The target was bacterial ribosomal RNA small subunit methyltransferase D, an enzyme that methylates 16S ribosomal RNA.

Target sequence: MPKRRKFTDLKPTTGLVKNALFNILGDISELRFLDLFAGTGQIGLEAERRGAFVVFVEINKKRANEIKKKTKKGKVYTGDVLKVLPRLGEFEIIFADPPYGYQNYKLLLELGQSNLSEGGLFIVEHFKKTDLKPLTPEGLEVEEERTYGDTVLTFFRKKEG

Starting minibinder, 88 residues: NEFAGMEELIDAIYEGREEEIDRILKEAIKKSEEVQRVFLLFYQEVRKEMKRRGRLSREEIRELFEETVARVREFMRREREARGEGPQ

A model of the two together, with the target as the first chain:
Amino acid sequence: MPKRRKFTDLKPTTGLVKNALFNILGDISELRFLDLFAGTGQIGLEAERRGAFVVFVEINKKRANEIKKKTKKGKVYTGDVLKVLPRLGEFEIIFADPPYGYQNYKLLLELGQSNLSEGGLFIVEHFKKTDLKPLTPEGLEVEEERTYGDTVLTFFRKKEG
Amino acid sequence: NEFAGMEELIDAIYEGREEEIDRILKEAIKKSEEVQRVFLLFYQEVRKEMKRRGRLSREEIRELFEETVARVREFMRREREARGEGPQ
Repeated sequence: MPKRRKFTDLKPTTGLVKNALFNILGDISELRFLDLFAGTGQIGLEAERRGAFVVFVEINKKRANEIKKKTKKGKVYTGDVLKVLPRLGEFEIIFADPPYGYQNYKLLLELGQSNLSEGGLFIVEHFKKTDLKPLTPEGLEVEEERTYGDTVLTFFRKKEG
Repeated sequence: NEFAGMEELIDAIYEGREEEIDRILKEAIKKSEEVQRVFLLFYQEVRKEMKRRGRLSREEIRELFEETVARVREFMRREREARGEGPQ
């Protein structure tokens, strides 16, 4: 088991990072938005508030049930992201915030590129010392990285077919 | 065979045994990187083809498996070469 014990466990996605993400994304109304490792659902719920059609994936049943109570139209899957992805369709935007010490970034990106529509955007929030560029599958390219303290948002763009 | 459980997965998919599919994939996630990638990417491809074409024969499902094995092995070969160039 991973043992990345950062004692700042209280704060994965801050208001600053959330605001920055949605400022970068711009108008997402009526787009299909996939919130992976959704946690309390704060990213996906904000996307829904902005008019997106949201699917949430969260492995913790209690947290998934809380999202179900809060979302108006979103679909919530309780399960392991890697098992759920093959069952899903395509999305214009995928957001993923895996826990610290996550070991499967390569497979996450490999599976998830097939869940992106043409020109779609796969955003990963991760610790700054976890370099995702070497893990980029052939169907994606790194479009941008944004750093906020110890947190990085890496934006992967689906290449044209 | 290198991919224990492959025939069971093909049969479960062909017969629509969703609980058995879930069990096999859950076990594959615990295995080597190659097995994880082969089983999950194979299942993803099967679902894409079934959505596009409807039912698949058992042989068509097996062909997708063989194609996925070849593709994963090629990816892993390229990744090893890239690590040898960039390394530690």

The site centred on two helical stretches of the target, L82 to R87 and K106 to N115, and their adjoining loops. There the nonpolar L82, P86, L107 and L111 lay among the charged K83, R87, K106 and E110. Each variant was compared with the parent sequence, meaning the best design at that point. All structures and outcomes were computed, and none was measured experimentally.

## Variant 1: R47V

The R47V variant's engagement with the target was predicted to fade sharply. In binder helix 3, R47 had rested against target R87 despite their shared positive charge. Valine gave no reliable model of the complex; its short, branched side chain may have lacked reach or suited the helix poorly. R47 was retained.

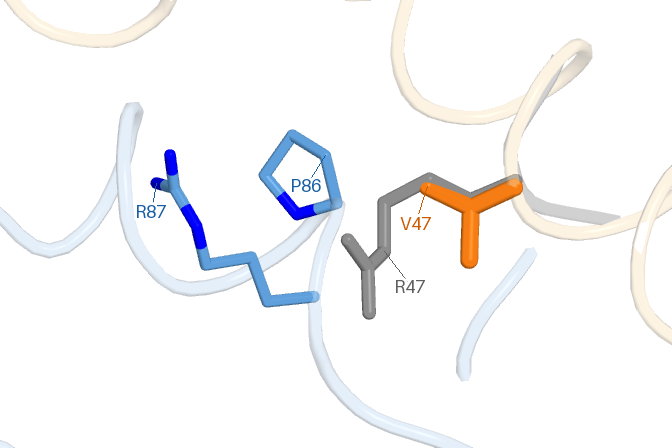
R47V overlaid on the parent pose, with the old side chain in gray, the new one in orange, and target P86 and R87 in blue. In every panel, a dashed line is a polar contact in that particular model; the discussion ignores those that don't recur across predictions.

## Variant 2: I21K

In silico, I21K greatly lowered the expected affinity and was discarded. I21, in binder helix 2, had only grazed target R87, and the variant could not be placed with confidence. So slight a contact did not explain the loss, although a charge here may have disturbed the binder's own packing.

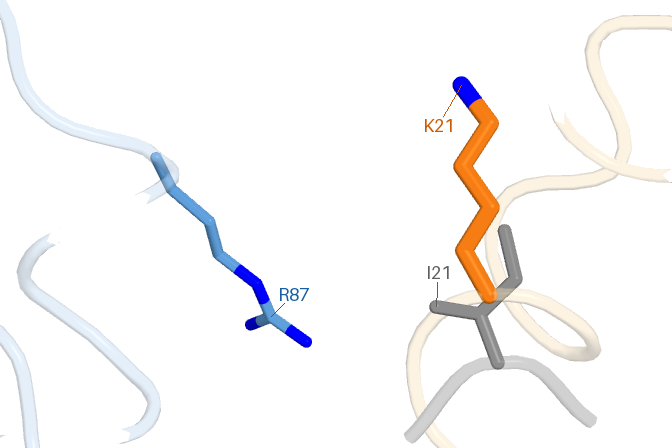
I21K beside target R87.

## Variant 3: E79K

Predicted binding deteriorated after E79K, and the parent sequence was kept. E79, in binder helix 4, had lain against target K106 and formed a salt bridge with it, while also sitting near target E110. The variant's binding mode was uncertain, but charge reversal plausibly turned attraction to K106 into repulsion.

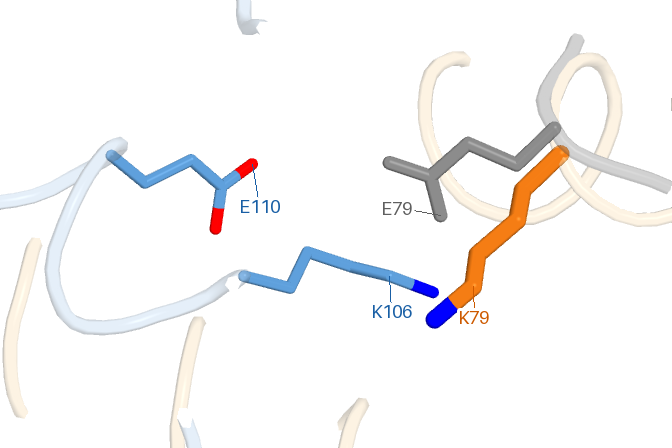
E79K overlaid on the parent pose, with target K106 and E110.

## Variant 4: L41A

The modelled interaction of the L41A variant lost much strength against the parent sequence. L41, in binder helix 3, had packed against target E110 and L111. Alanine yielded no dependable pose, probably because a methyl group could not cover the same surface. Leucine stayed.

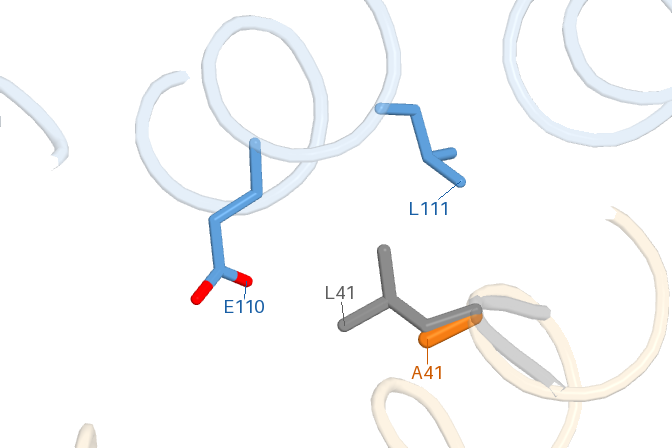
L41A overlaid on the parent pose, with target E110 and L111.

## Variant 5: K26S

K26S amounted to a large upgrade to predicted binding and was carried forward. In binder helix 2, K26 had scarcely met target K83, whereas serine hydrogen-bonded to it. A small, neutral residue presumably accommodated K83 better than another positive charge did.

Elsewhere, binder L25 gained packing against K83, while binder E18 gained a salt bridge and Y43 a hydrogen bond to target R87. The salt bridges from binder D22 to target R87 and from binder E33 to target K106 were lost, as was packing of binder Q44 against target S114.

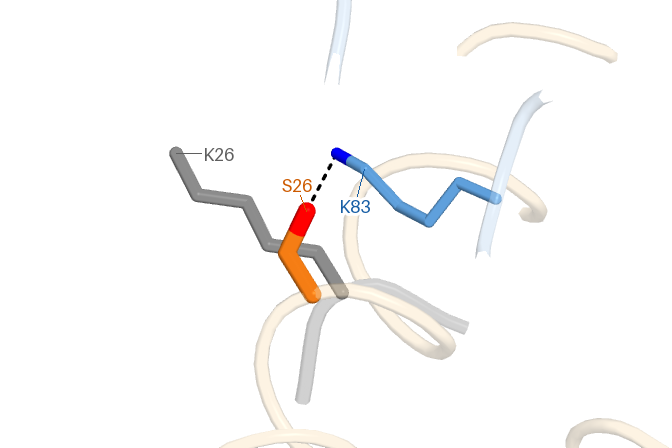
K26S beside target K83.

## Variant 6: K51R

The K51R variant's engagement was predicted to intensify, and it became the parent sequence. K51, in binder helix 3, had made no persistent target contact, while arginine brushed target P86, R87 and L88. The recently gained links from binder E18 and Y43 to R87 disappeared. Arginine's longer reach may have helped, though these light contacts did not fully explain the gain.

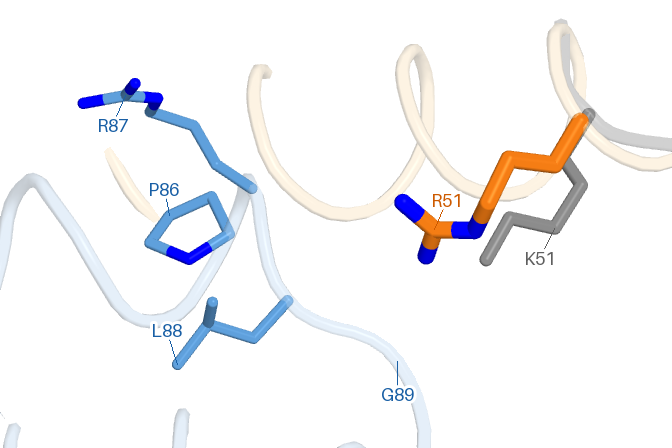
K51R with target P86, R87, L88 and G89.

## Variant 7: R47M

In silico, R47M raised the expected affinity and was adopted. Binder R47 had leaned on target P86 and R87, whereas methionine contacted only P86. A long, uncharged side chain probably preserved packing against the proline ring, which valine may have been too short to provide, without placing a positive charge beside R87.

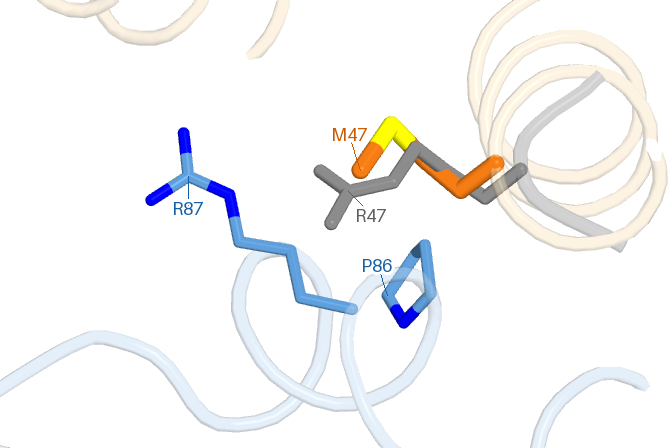
R47M with target P86 and R87.

## Variant 8: S26Y

Computed binding deteriorated severely after S26Y, so serine was kept. Binder S26 had hydrogen-bonded to target K83, and no trustworthy complex emerged with tyrosine. The aromatic ring was perhaps too bulky for the space beside K83.

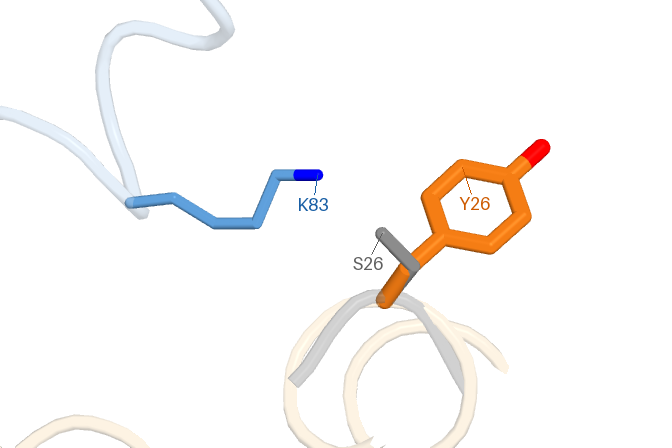
S26Y overlaid on the parent pose, with target K83.

## Variant 9: I29L

The modelled interaction of the I29L variant gained strength, and the change joined the parent sequence. In binder helix 2, isoleucine had touched target L82 and K83. Leucine kept only the K83 contact, and binder L40 also lost its packing against L82. The contacts did not account for the improvement, which may have reflected leucine's greater preference for helices.

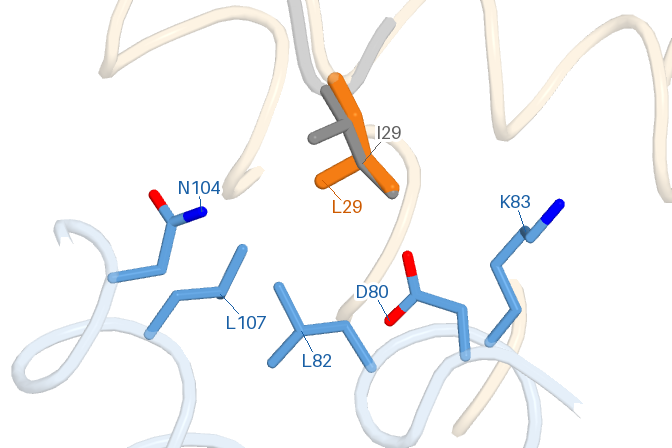
I29L with target D80, L82, K83, N104 and L107.

## Variant 10: R37Y

R37Y represented a downgrade to predicted binding and was not kept. R37, in binder helix 3, had formed a salt bridge with target E110, albeit near the positive K106. Tyrosine lay against target K106 and L107 and hydrogen-bonded to the L107 backbone. Binder F75 gained contact with E110, while binder L40 lost contact with L107. The new contacts apparently did not make up for the lost charge pair and leucine packing.

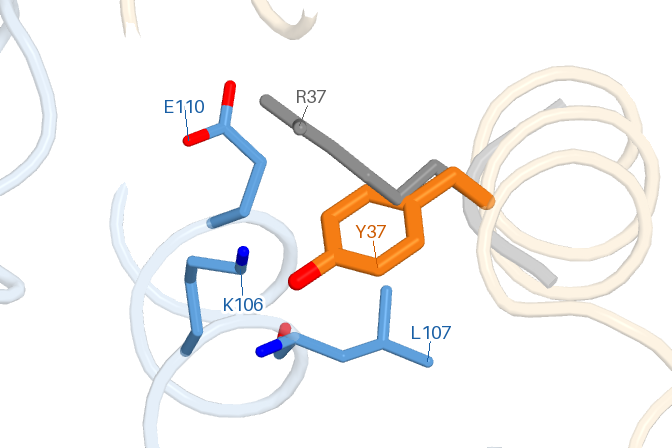
R37Y with target K106, L107 and E110.

## Variant 11: L29E

The L29E variant's engagement was expected to fade, and leucine remained. Packing of binder L29 against target K83 gave way to a salt bridge, but the glutamate also approached the negative target D80. Binder D22 switched its salt bridge from K83 to target R87, binder E18 came to rest on R87, and binder Q36 on target L107. Repulsion from D80 and loss of nonpolar packing may have outweighed these additions.

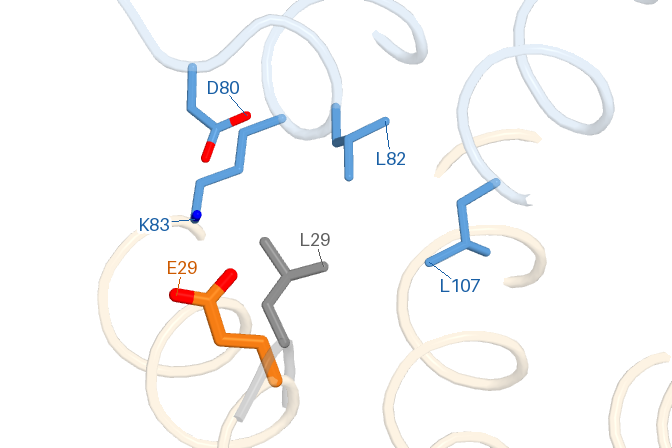
L29E with target D80, L82, K83 and L107.

## Variant 12: S26D

In silico, S26D left the expected affinity essentially unaltered. Aspartate replaced the binder serine's hydrogen bond to target K83 with packing and a salt bridge. Either small polar residue seemed to suit this position, with no clear benefit from the charge, and S26 was retained.

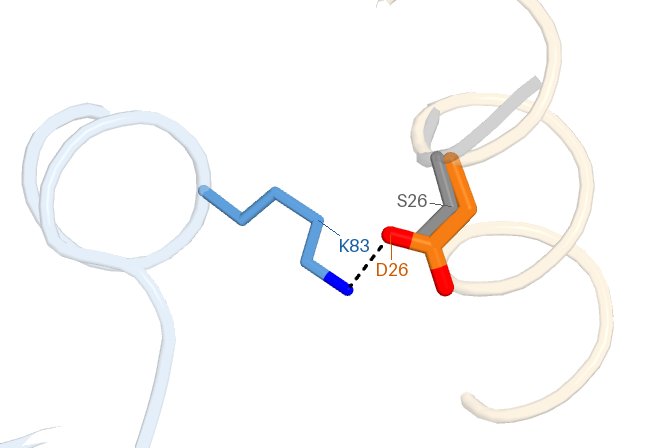
S26D beside target K83.

## Variant 13: S26W

Predicted binding deteriorated steeply after S26W, which was discarded. The hydrogen bond from binder S26 to target K83 was lost, and tryptophan merely skimmed target D80 and K83. Together with the lysine and tyrosine results, this suggested that large side chains fitted poorly here.

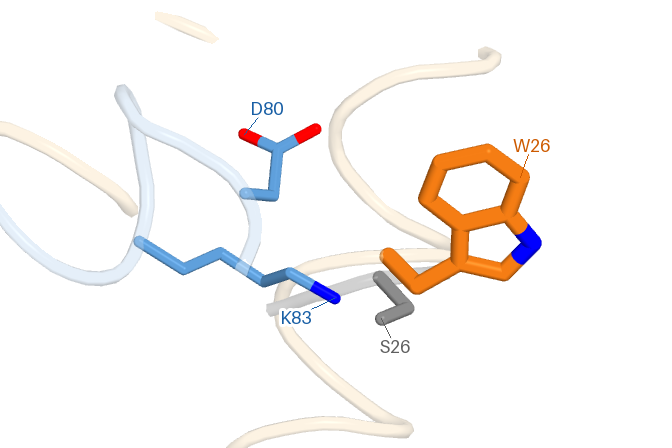
S26W with target D80 and K83.

## Variant 14: M47R

The modelled interaction of the M47R variant roughly kept the strength of the parent sequence. Like binder M47, the restored arginine packed against target P86, and it again met the like-charged R87. Methionine's earlier advantage was thus not evident in a binder now carrying L29, a difference the contacts did not explain. Length may have mattered more than charge here. M47 stayed.

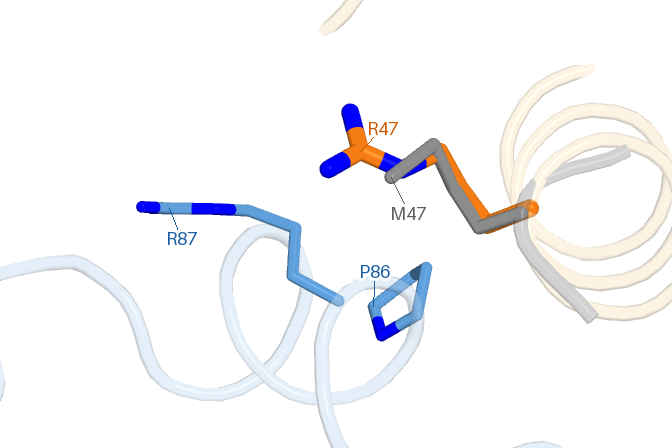
M47R with target P86 and R87.

## Variant 15: R51L

R51L was a downgrade to computed binding and was set aside. In the current parent sequence, binder R51 donated hydrogen bonds to the backbone of target P86 and L88. Leucine, whose side chain has no donor, made no lasting target contact, which probably accounted for the decline.

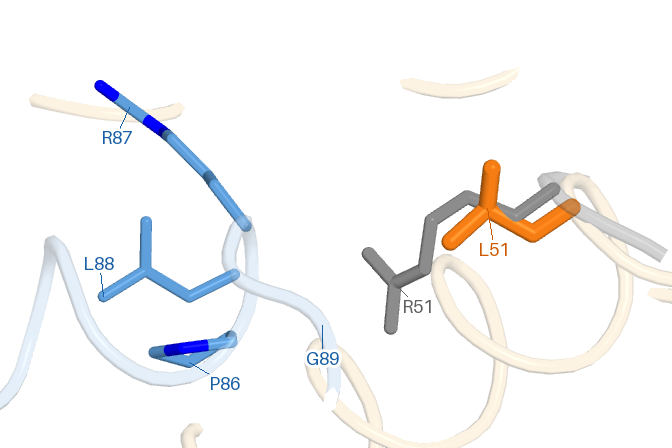
R51L with target P86, R87, L88 and G89.

## Variant 16: R51F

The R51F variant's engagement was predicted to weaken. Phenylalanine settled against target R87 but gave up the backbone hydrogen bonds to target P86 and L88. Aromatic packing appeared to be an inadequate substitute for those polar contacts, and binder R51 was kept.

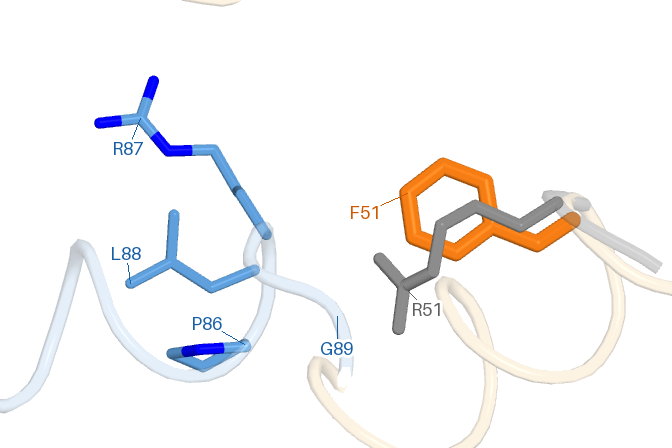
R51F with target P86, R87, L88 and G89.

## Variant 17: R78N

In silico, R78N made little difference to the expected affinity. R78, in binder helix 4, had formed a salt bridge with target E138, whereas asparagine had no stable partner on the target. That bridge seemed to contribute little, as is common for charge pairs exposed to water. The parent sequence was unchanged.

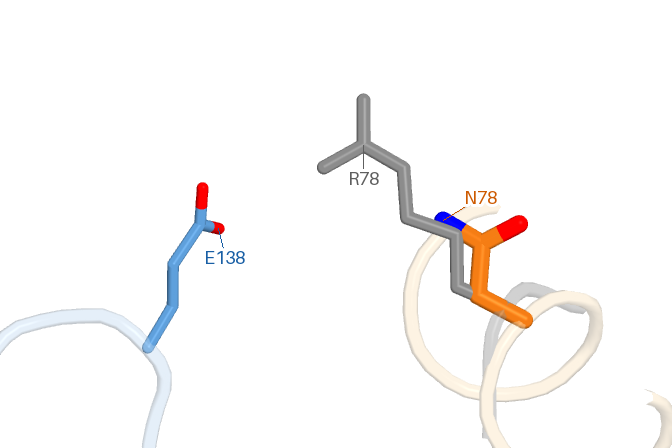
R78N with target E138.

## The resulting design and the target's preferences

The best design overall was variant 9, which combined K26S, I29L, R47M and K51R. Its predicted binding was far better than that of the starting sequence, and its interface was modelled with confidence.

Final sequence: NEFAGMEELIDAIYEGREEEIDRILSEALKKSEEVQRVFLLFYQEVMKEMRRRGRLSREEIRELFEETVARVREFMRREREARGEGPQ

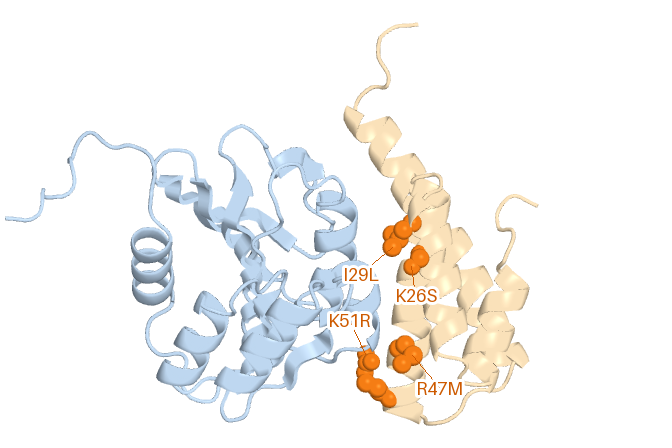
The final complex, with the target in pale blue, the binder in pale orange, and side chains that differ from the start as orange spheres.

The predictions favored an interface carried by binder helix 3. L40 and L41 covered the target surface around L107, E110 and L111, and R37 paired with target E110. Binder Y43 lay against target P86 and R87, and binder Q44 hydrogen-bonded to target N115 and the L111 backbone, although positions 40, 43 and 44 were never varied. Binder position 47 did best with a long side chain, methionine or arginine, against target P86, and position 51 with an arginine able to reach the backbone of target P86 and L88.

On binder helix 2, the predictions favored surrounding target K83 with a small polar residue at position 26, serine or aspartate, and leucine at 29. On helix 4, they favored glutamate over lysine at 79, opposite target K106, while R78 appeared dispensable. The binder changes to avoid were bulky residues at 26, alanine at 41, valine at 47, lysine at 21 or 79, glutamate at 29, tyrosine at 37 and nonpolar residues at 51.